# Reading a nanobody interface with a DUF4258 protein

The target is a bacterial DUF4258 domain-containing protein, of which this sequence may be a single domain. The site combines a helical surface, a neighbouring strand and several loops, and the binder is a nanobody (VHH).

Target sequence: MIEYEFSEHAYDMLRERNIQEAWVELALEDPEKKQPKDDGMLHYIRSIEQHGGRYLRVVVNPDARPQRIVTVFFDRRVRRPQ

Starting nanobody: QVQLQESGGGLVQAGGSLRLSCVASGRDSDIYRVVWFRQAPGKERKFVAAIVGDSTAYAESVKGRFTISRDNAKNTVHLQMNSLKPEDTAVYYCHSSDGYGSEYYWGKGTQVTVSS

Structure prediction before any mutation:
């Protein structure tokens, strides 16, 4: 379970891109992929059936308390495993 | 302080249904974001379903069988659980925040037992 807050930028992305907050919750709590990155961020990746199976990428700074969601977006470059 | 109380758990045969409730009470209680988790014996707590504002999401294992809903008039969130399986046996917890992580609340849990 992740306690988190949105950065101002991430919150703006939710509104501008019509990303539903519950989809972010799903990605954080039930990710399909979790990728630590060299810049210290964690990327949570989850397909969203309610949005055509598109992959939501949630970028988190895990060193903040609560953890900080830095940005969110649908990543067209993520491919479904076959 | 906000208090969350789960209810509606019990023993049910496989294929049956239960309706869980999470009631928020106390000063400035808020059910904007409510997440149901469950914890089977010896396992970690796992996400079940969330309602955040007007949006909902479900774990793959419960999709199509469980429905989360909010009744703002009663400051209550429900989890309707249909087609129950023995694998659904767990303590179910509701969890709330104000949507921006400033305050977090947990219920004490309600036991759901599904017999074959």
């Amino acid at each position: 379970m992740i306690e988190y807050e949105f950065s101002e930028h991430a919150y703006d992305m939710l509104r501008e891109r019509n990303i539903q907050e519950a989809w972010v919750e799903l990605a954080l709590e039930d990710p399909e992929k979790k990728q630590p990155k060299d810049d210290g961020m964690l990327h949570y990746i989850r397909s969203i059936e309610q949005h055509g199976g598109r992959y939501l990428r949630v970028v988190v700074n895990p060193d903040a308390r609560p953890q900080r969601i830095v940005t969110v977006f649908f990543d067209r470059r993520v491919r479904r495993p076959q | 302080q906000v208090q969350l109380q789960e209810s509606g758990g019990g023993l049910v045969q496989a294929g049956g249904s239960l309706r869980l409730s999470c009631v928020a009470s106390g000063r400035d209680s808020d059910i904007y974001r409510v997440v149901w988790f469950r914890q089977a014996p010896g396992k970690e707590r796992k996400f079940v379903a969330a309602i955040v504002g007007d949006s909902t999401a479900y774990a793959e294992s419960v999709k199509g069988r469980f429905t989360i809903s909010r009744d703002n008039a009663k400051n209550t969130v429900h989890l309707q659980m249909n087609s129950l399986k023995p694998e659904d046996t767990a303590v179910y917890y509701c969890h709330s925040s104000d949507g921006y992580g400033s305050e977090y609340y947990w219920g004490k849990g309600t036991q759901v037992t599904v017999s074959s």

Each chain is numbered sequentially, without an antibody numbering scheme. All structures and outcomes here are computed predictions, and no binding has been measured.

The target's helical surface includes E21, A22, E25, L26 and E29, which face the nanobody's CDR1 and CDR2 loops and its framework. The target strand, E3 to F6, lies beside CDR3, while target loops supply M1, Q20, E49, Q50 and P66. Each variant is made from, and compared with, the best design so far, called the parent.

## Y100A/Y104R

Q: What happens when Y100A/Y104R replaces two CDR3 tyrosines?

A: The pair is predicted to be tolerated, ranking about level with the parent, which is kept. Binder Y100 rests against target Y11, whereas alanine has no lasting contact. Binder Y104 lies against target E3 and hydrogen-bonds to the target's Y4 backbone; arginine loses that bond but touches target M1 as well as E3. Binder F47 also reaches target D30, so gains may offset losses.

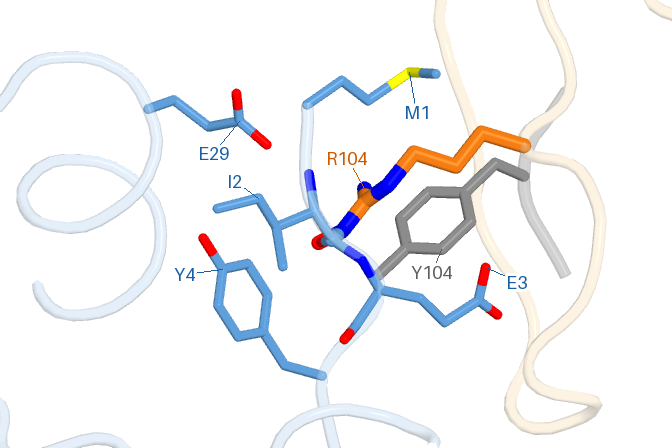
Y104R near target M1, E3 and Y4, with the old binder laid onto the new pose, the old side chain gray, the new one orange and target residues blue. These views use one predicted model apiece and draw its polar contacts as dashes; some don't hold up in repeat predictions, and the text doesn't count them.

## V52R/Y104R

Q: How does V52R/Y104R, with arginines in CDR2 and CDR3, fare?

A: It ranks far worse. In the parent, V52 sits against target E21 and A22, but the variant cannot be placed reliably, so its contacts are unknown. Since Y104R is tolerated alongside Y100A, suspicion falls on V52R, which may be too long for this spot despite the nearby acids.

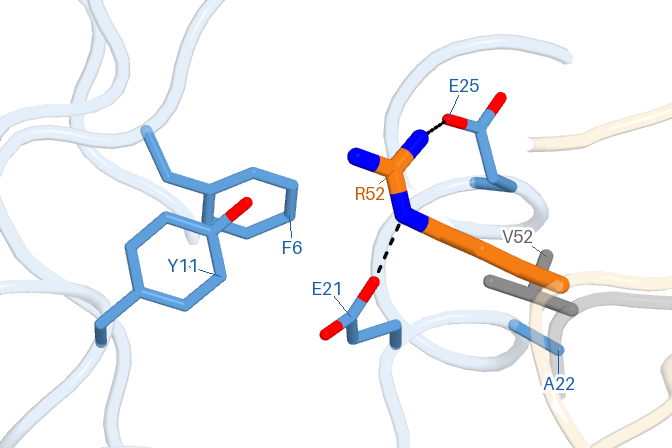
V52R with target E21, A22 and E25.

## V52N

Q: What does V52N do on its own?

A: The modelled interaction gets much weaker. Valine's fit against target E21 and A22 gives way to an uncertain pose. Asparagine is similar in size but polar, which suggests that this CDR2 position needs a hydrophobic surface.

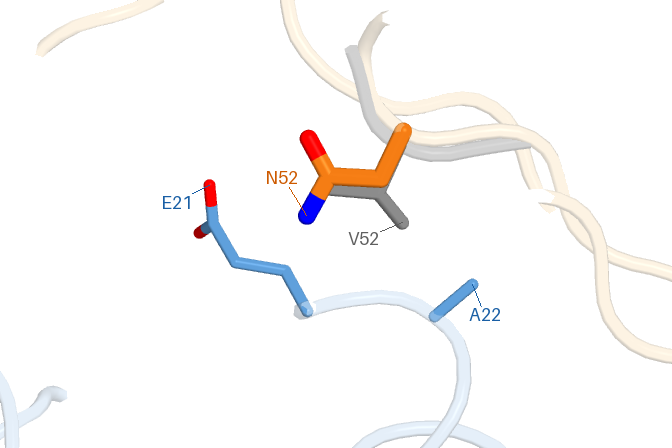
V52N beside target E21 and A22, with the variant overlaid on the parent's pose.

## A57M/Y104R

Q: Where does A57M/Y104R rank?

A: It is far inferior by the score. The binder's A57, in CDR2, tucks against target A22 and L26, and no dependable arrangement emerges after the change. Methionine plausibly overfills a space suited to a methyl group, although its effect is not separated from that of Y104R.

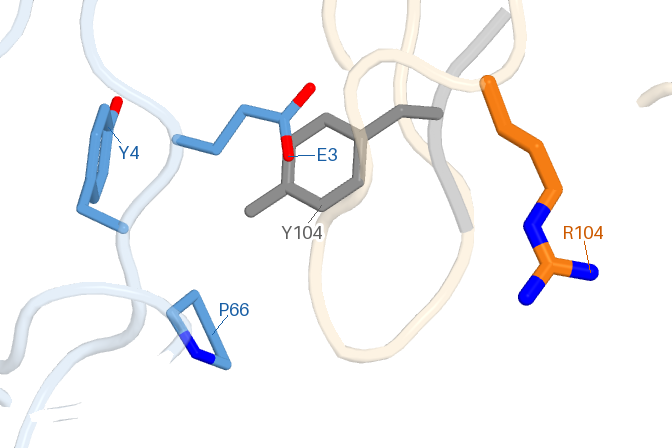
Y104R near target E3, Y4 and P66, with the variant overlaid on the parent's pose.

## Y100S/Y104F

Q: What follows from Y100S/Y104F in CDR3?

A: This variant ranks better and becomes the parent. Binder position 100 gives up its packing against target Y11, and serine only grazes target E5. At binder position 104, phenylalanine loses the hydrogen bond to the target's Y4 backbone but lies against target E3 and P66. A nonpolar ring suits a proline neighbour, though either mutation could account for the gain.

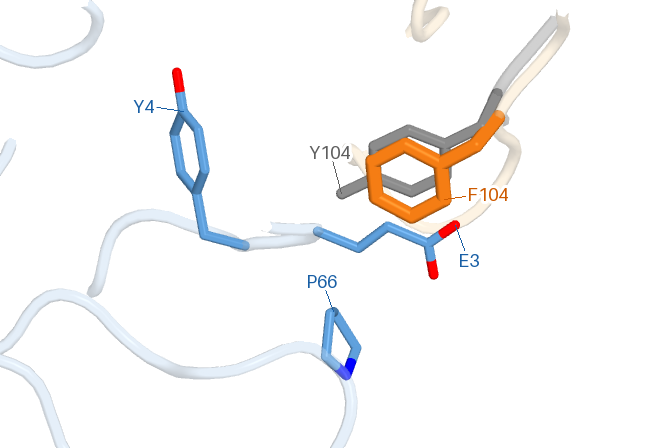
Y104F with target E3, Y4 and P66.

## G101Y

Q: What is the effect of adding a CDR3 side chain with G101Y?

A: The modelled interaction gets stronger, and G101Y is carried forward. Glycine only brushes target Y4 and P66. Tyrosine spreads along target Y4, E5 and F6 and hydrogen-bonds to target E21. It appears to fill unused space, linking the target's strand and helix through one side chain.

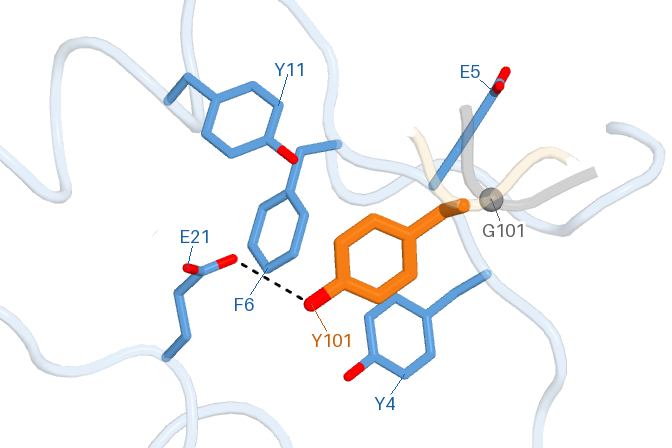
G101Y among target Y4, E5, F6 and E21.

## V34A/F104R

Q: How does V34A/F104R compare with the parent?

A: It is inferior by the score. Binder position 34, in CDR1, has no persistent target contact with either side chain. Binder R104 forms a salt bridge to target E3 and a hydrogen bond to the target's Y4 backbone, but loses target P66, while binder Y101 stops packing against target Y4. The polar gains may not repay the lost packing, or V34A may disturb the nanobody's own fold.

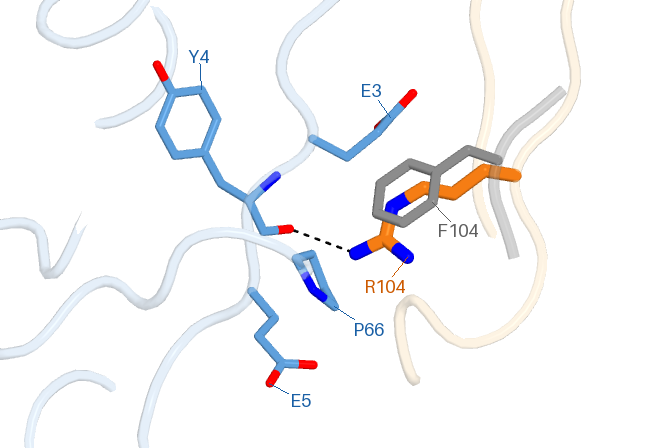
F104R near target E3, Y4, E5 and P66.

## R33E

Q: What does the CDR1 charge reversal R33E do?

A: It is predicted to be severely damaging. The parent's R33 makes a salt bridge with target E25, and the variant has no trustworthy pose. Glutamate would place a negative charge against an already acidic helix, probably turning attraction into repulsion.

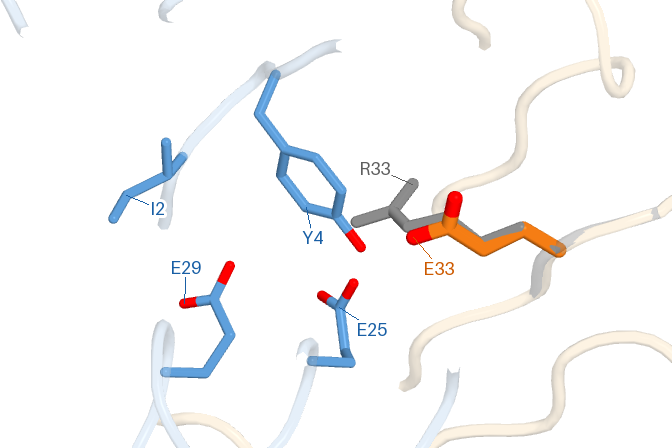
R33E near target E25 and E29, with the variant superimposed on the parent's pose.

## Y101G/F104Y

Q: What happens when Y101G/F104Y restores two starting residues?

A: The variant ranks worse. Binder position 101 loses its packing along the target strand and its bond to target E21, leaving only faint contact with target Y4 and P66. Binder Y104 again bonds to the target's Y4 backbone but leaves target P66. The result agrees with the earlier gain from G101Y, though F104Y may contribute.

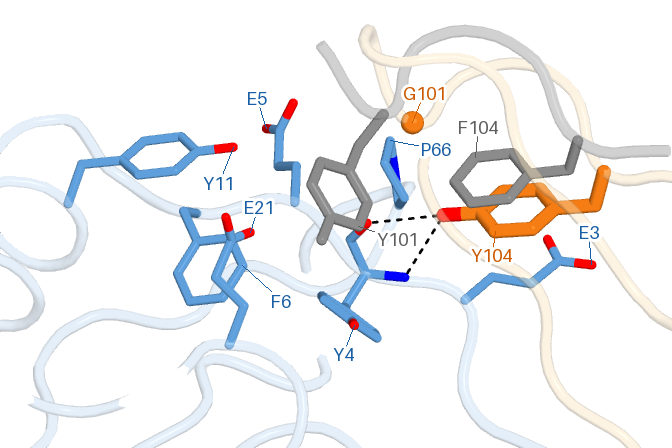
Y101G/F104Y with target E3 to F6, E21 and P66.

## Y101V/F104Y

Q: And how does Y101V/F104Y fare, with valine in the loop?

A: The modelled interaction gets weaker. Binder V101 reaches target E5 but misses the target's Y4, F6 and E21, while binder Y104 again trades target P66 for the backbone hydrogen bond. Valine seems too short to span strand and helix, and its side chain cannot hydrogen-bond, but its effect is not isolated.

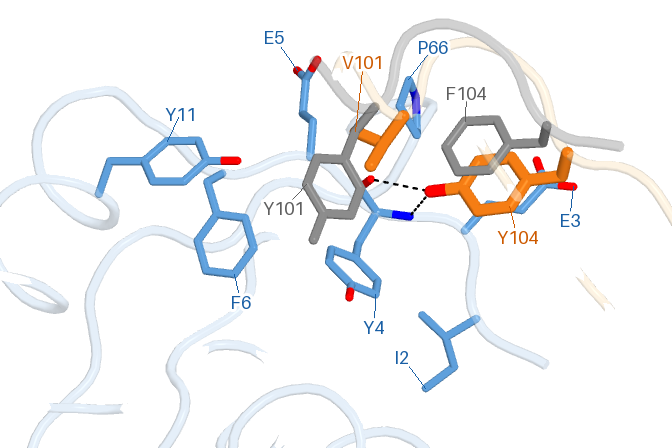
Y101V/F104Y with target E3 to F6 and P66.

## S55Y/A57I

Q: What comes of enlarging two CDR2 residues with S55Y/A57I?

A: The pair ranks far worse. In the parent, S55 touches target Q20 and hydrogen-bonds to the target's A22 backbone, and binder A57 meets target A22 and L26. The variant's placement is too uncertain to read. Crowding against the helix would fit both this result and that of A57M/Y104R, although neither tests position 57 alone.

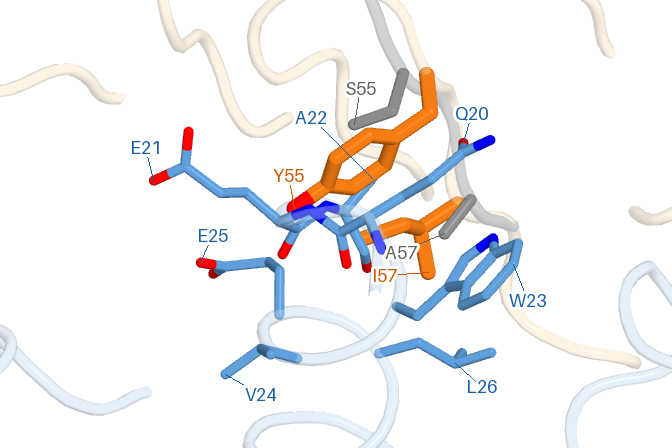
S55Y/A57I near target Q20, A22 and L26, with the variant laid onto the parent's pose.

## F104N

Q: What is the outcome of F104N, which swaps a ring for a small amide?

A: It is far inferior by the score. Asparagine still touches target E3 and adds a hydrogen bond to it, but the contact with target P66 disappears. As the only mutation, it offers the clearest sign that broad packing matters more here than an extra polar bond.

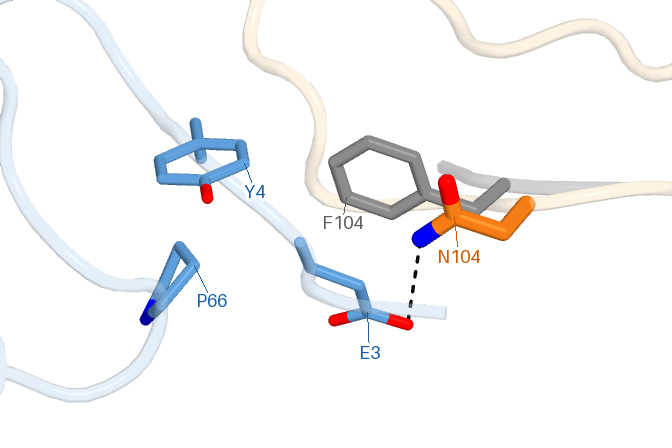
F104N beside target E3, Y4 and P66.

## R33W/G99N

Q: How does the design respond to R33W/G99N?

A: The modelled interaction becomes much weaker. The parent's R33 pairs with target E25, and the backbone of binder G99, in CDR3, hydrogen-bonds to target Y11. No reliable complex is predicted for the variant. Tryptophan cannot supply the salt bridge, and replacing glycine may also restrict the loop's shape.

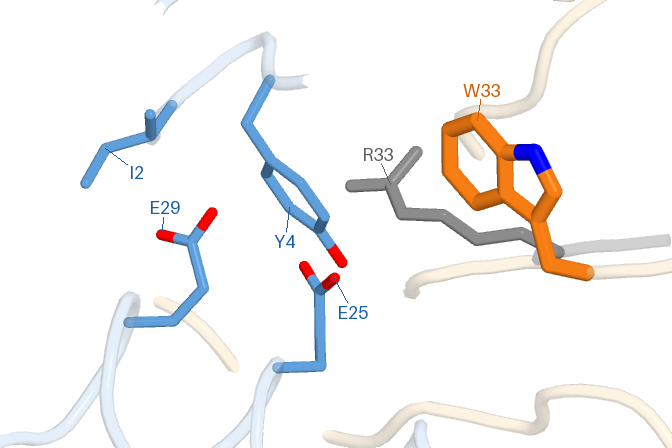
R33W near target I2, Y4, E25 and E29, with the variant overlaid on the parent's pose.

## R33D/F104H

Q: What does R33D/F104H do to the ranking?

A: The variant ranks far worse. The parent's links from R33 to target E25 and from F104 to target E3 and P66 cannot be followed into the variant, whose pose is doubtful. Aspartate probably suffers the same repulsion as glutamate, and the more polar histidine may add to the cost.

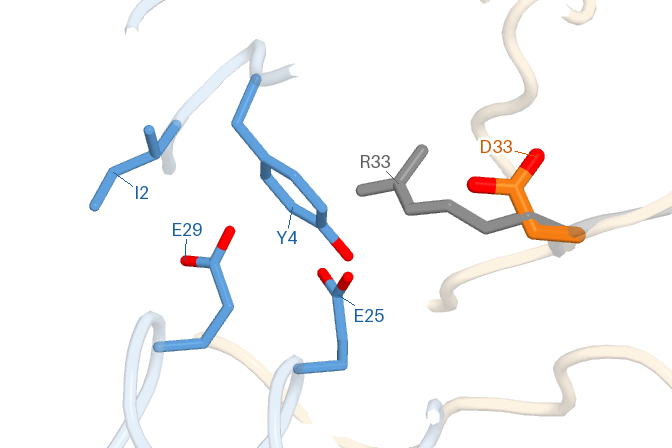
R33D near target E25 and E29, with the variant superimposed on the parent's pose.

## V52I/S102R

Q: What results from V52I/S102R?

A: The pair is predicted to be advantageous, and both mutations enter the parent. Binder I52 keeps valine's contacts with target E21 and A22 and extends to target E25. Binder position 102, in CDR3, has no stable target contact as serine or arginine. Isoleucine's extra carbon may improve the fit, but added positive charge near an acidic target could also help.

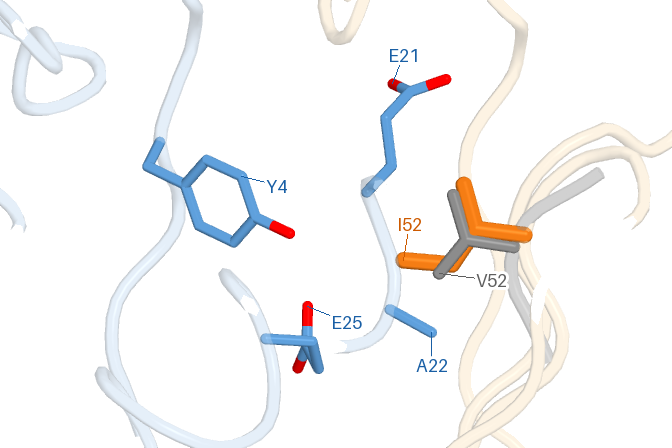
V52I with target E21, A22 and E25.

## A50K/T56E

Q: What happens when A50K/T56E brings charges into CDR2?

A: It is predicted to be highly damaging. The parent's A50 lies against target E25, and the backbone of binder T56 hydrogen-bonds to target Q50. The variant finds no convincing position on the target. Lysine may lack room despite its complementary charge, and glutamate may be repelled by the acidic surface.

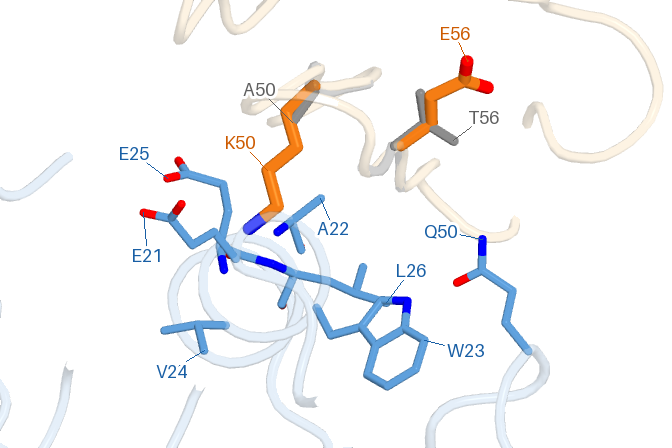
A50K/T56E near target E25, L26 and Q50, with the variant laid onto the parent's pose.

## Y58W/Y101R

Q: How does Y58W/Y101R compare with the parent?

A: It is superior by the score and is kept. In CDR2, Y58 only skims target L26, whereas tryptophan settles against target Q50. Binder R101 retains tyrosine's packing along target Y4, E5 and F6, adds a hydrogen bond to target Y4 and meets target E21 through a salt bridge. Binder E60 loses its salt bridge to target R46. Arginine's length and charged tip seem well matched to this space, but W58 may share the credit.

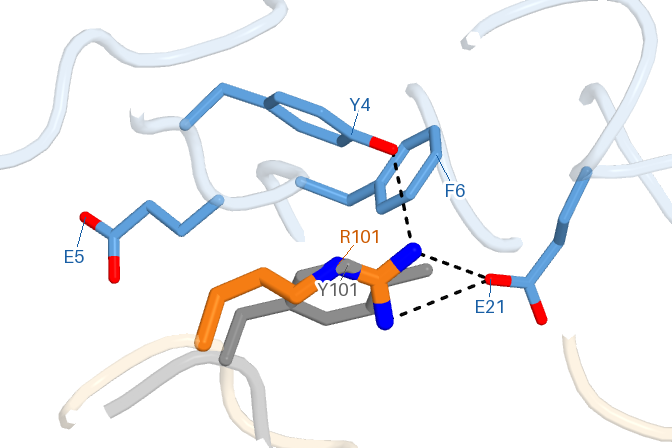
Y101R among target Y4, E5, F6 and E21.

## V52I/Y58W/Y100S/G101R/S102R/Y104F together

That last variant is the best overall and carries these mutations relative to the start. It ranks far better than the starting nanobody, and its interface is predicted with confidence.

Final nanobody: QVQLQESGGGLVQAGGSLRLSCVASGRDSDIYRVVWFRQAPGKERKFVAAIIGDSTAWAESVKGRFTISRDNAKNTVHLQMNSLKPEDTAVYYCHSSDGSRREFYWGKGTQVTVSS

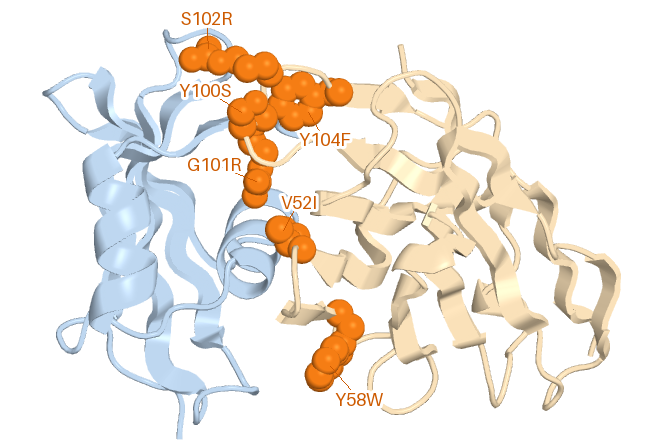
The whole final complex, with the target pale blue, the binder pale orange and side chains that differ from the start as orange spheres.

## What this target wants from a binder

Against the target's acidic helix, the predictions favor arginine at binder position 33, paired with target E25, and a branched hydrophobic residue at binder position 52, isoleucine in the best design. They also favor keeping binder A50, S55 and A57 small, although these are changed only in paired mutations. Framework residues F37, F47 and W106 cover target M1, L26 and E29, but their importance is untested.

Along the target strand, the predictions favor tyrosine or arginine at binder position 101, long enough to lie across target Y4 to F6 and bond to target E21. At binder position 104 they favor phenylalanine, against target E3 and P66. Binder W58, S100 and R102 accompany gains without being tested alone.

The changes to avoid, by these predictions, are acidic residues or loss of the positive charge at binder position 33, polar or charged residues at 52, added bulk where CDR2 sits close to the helix, short side chains at 101, and giving up the packing of F104 for a polar contact.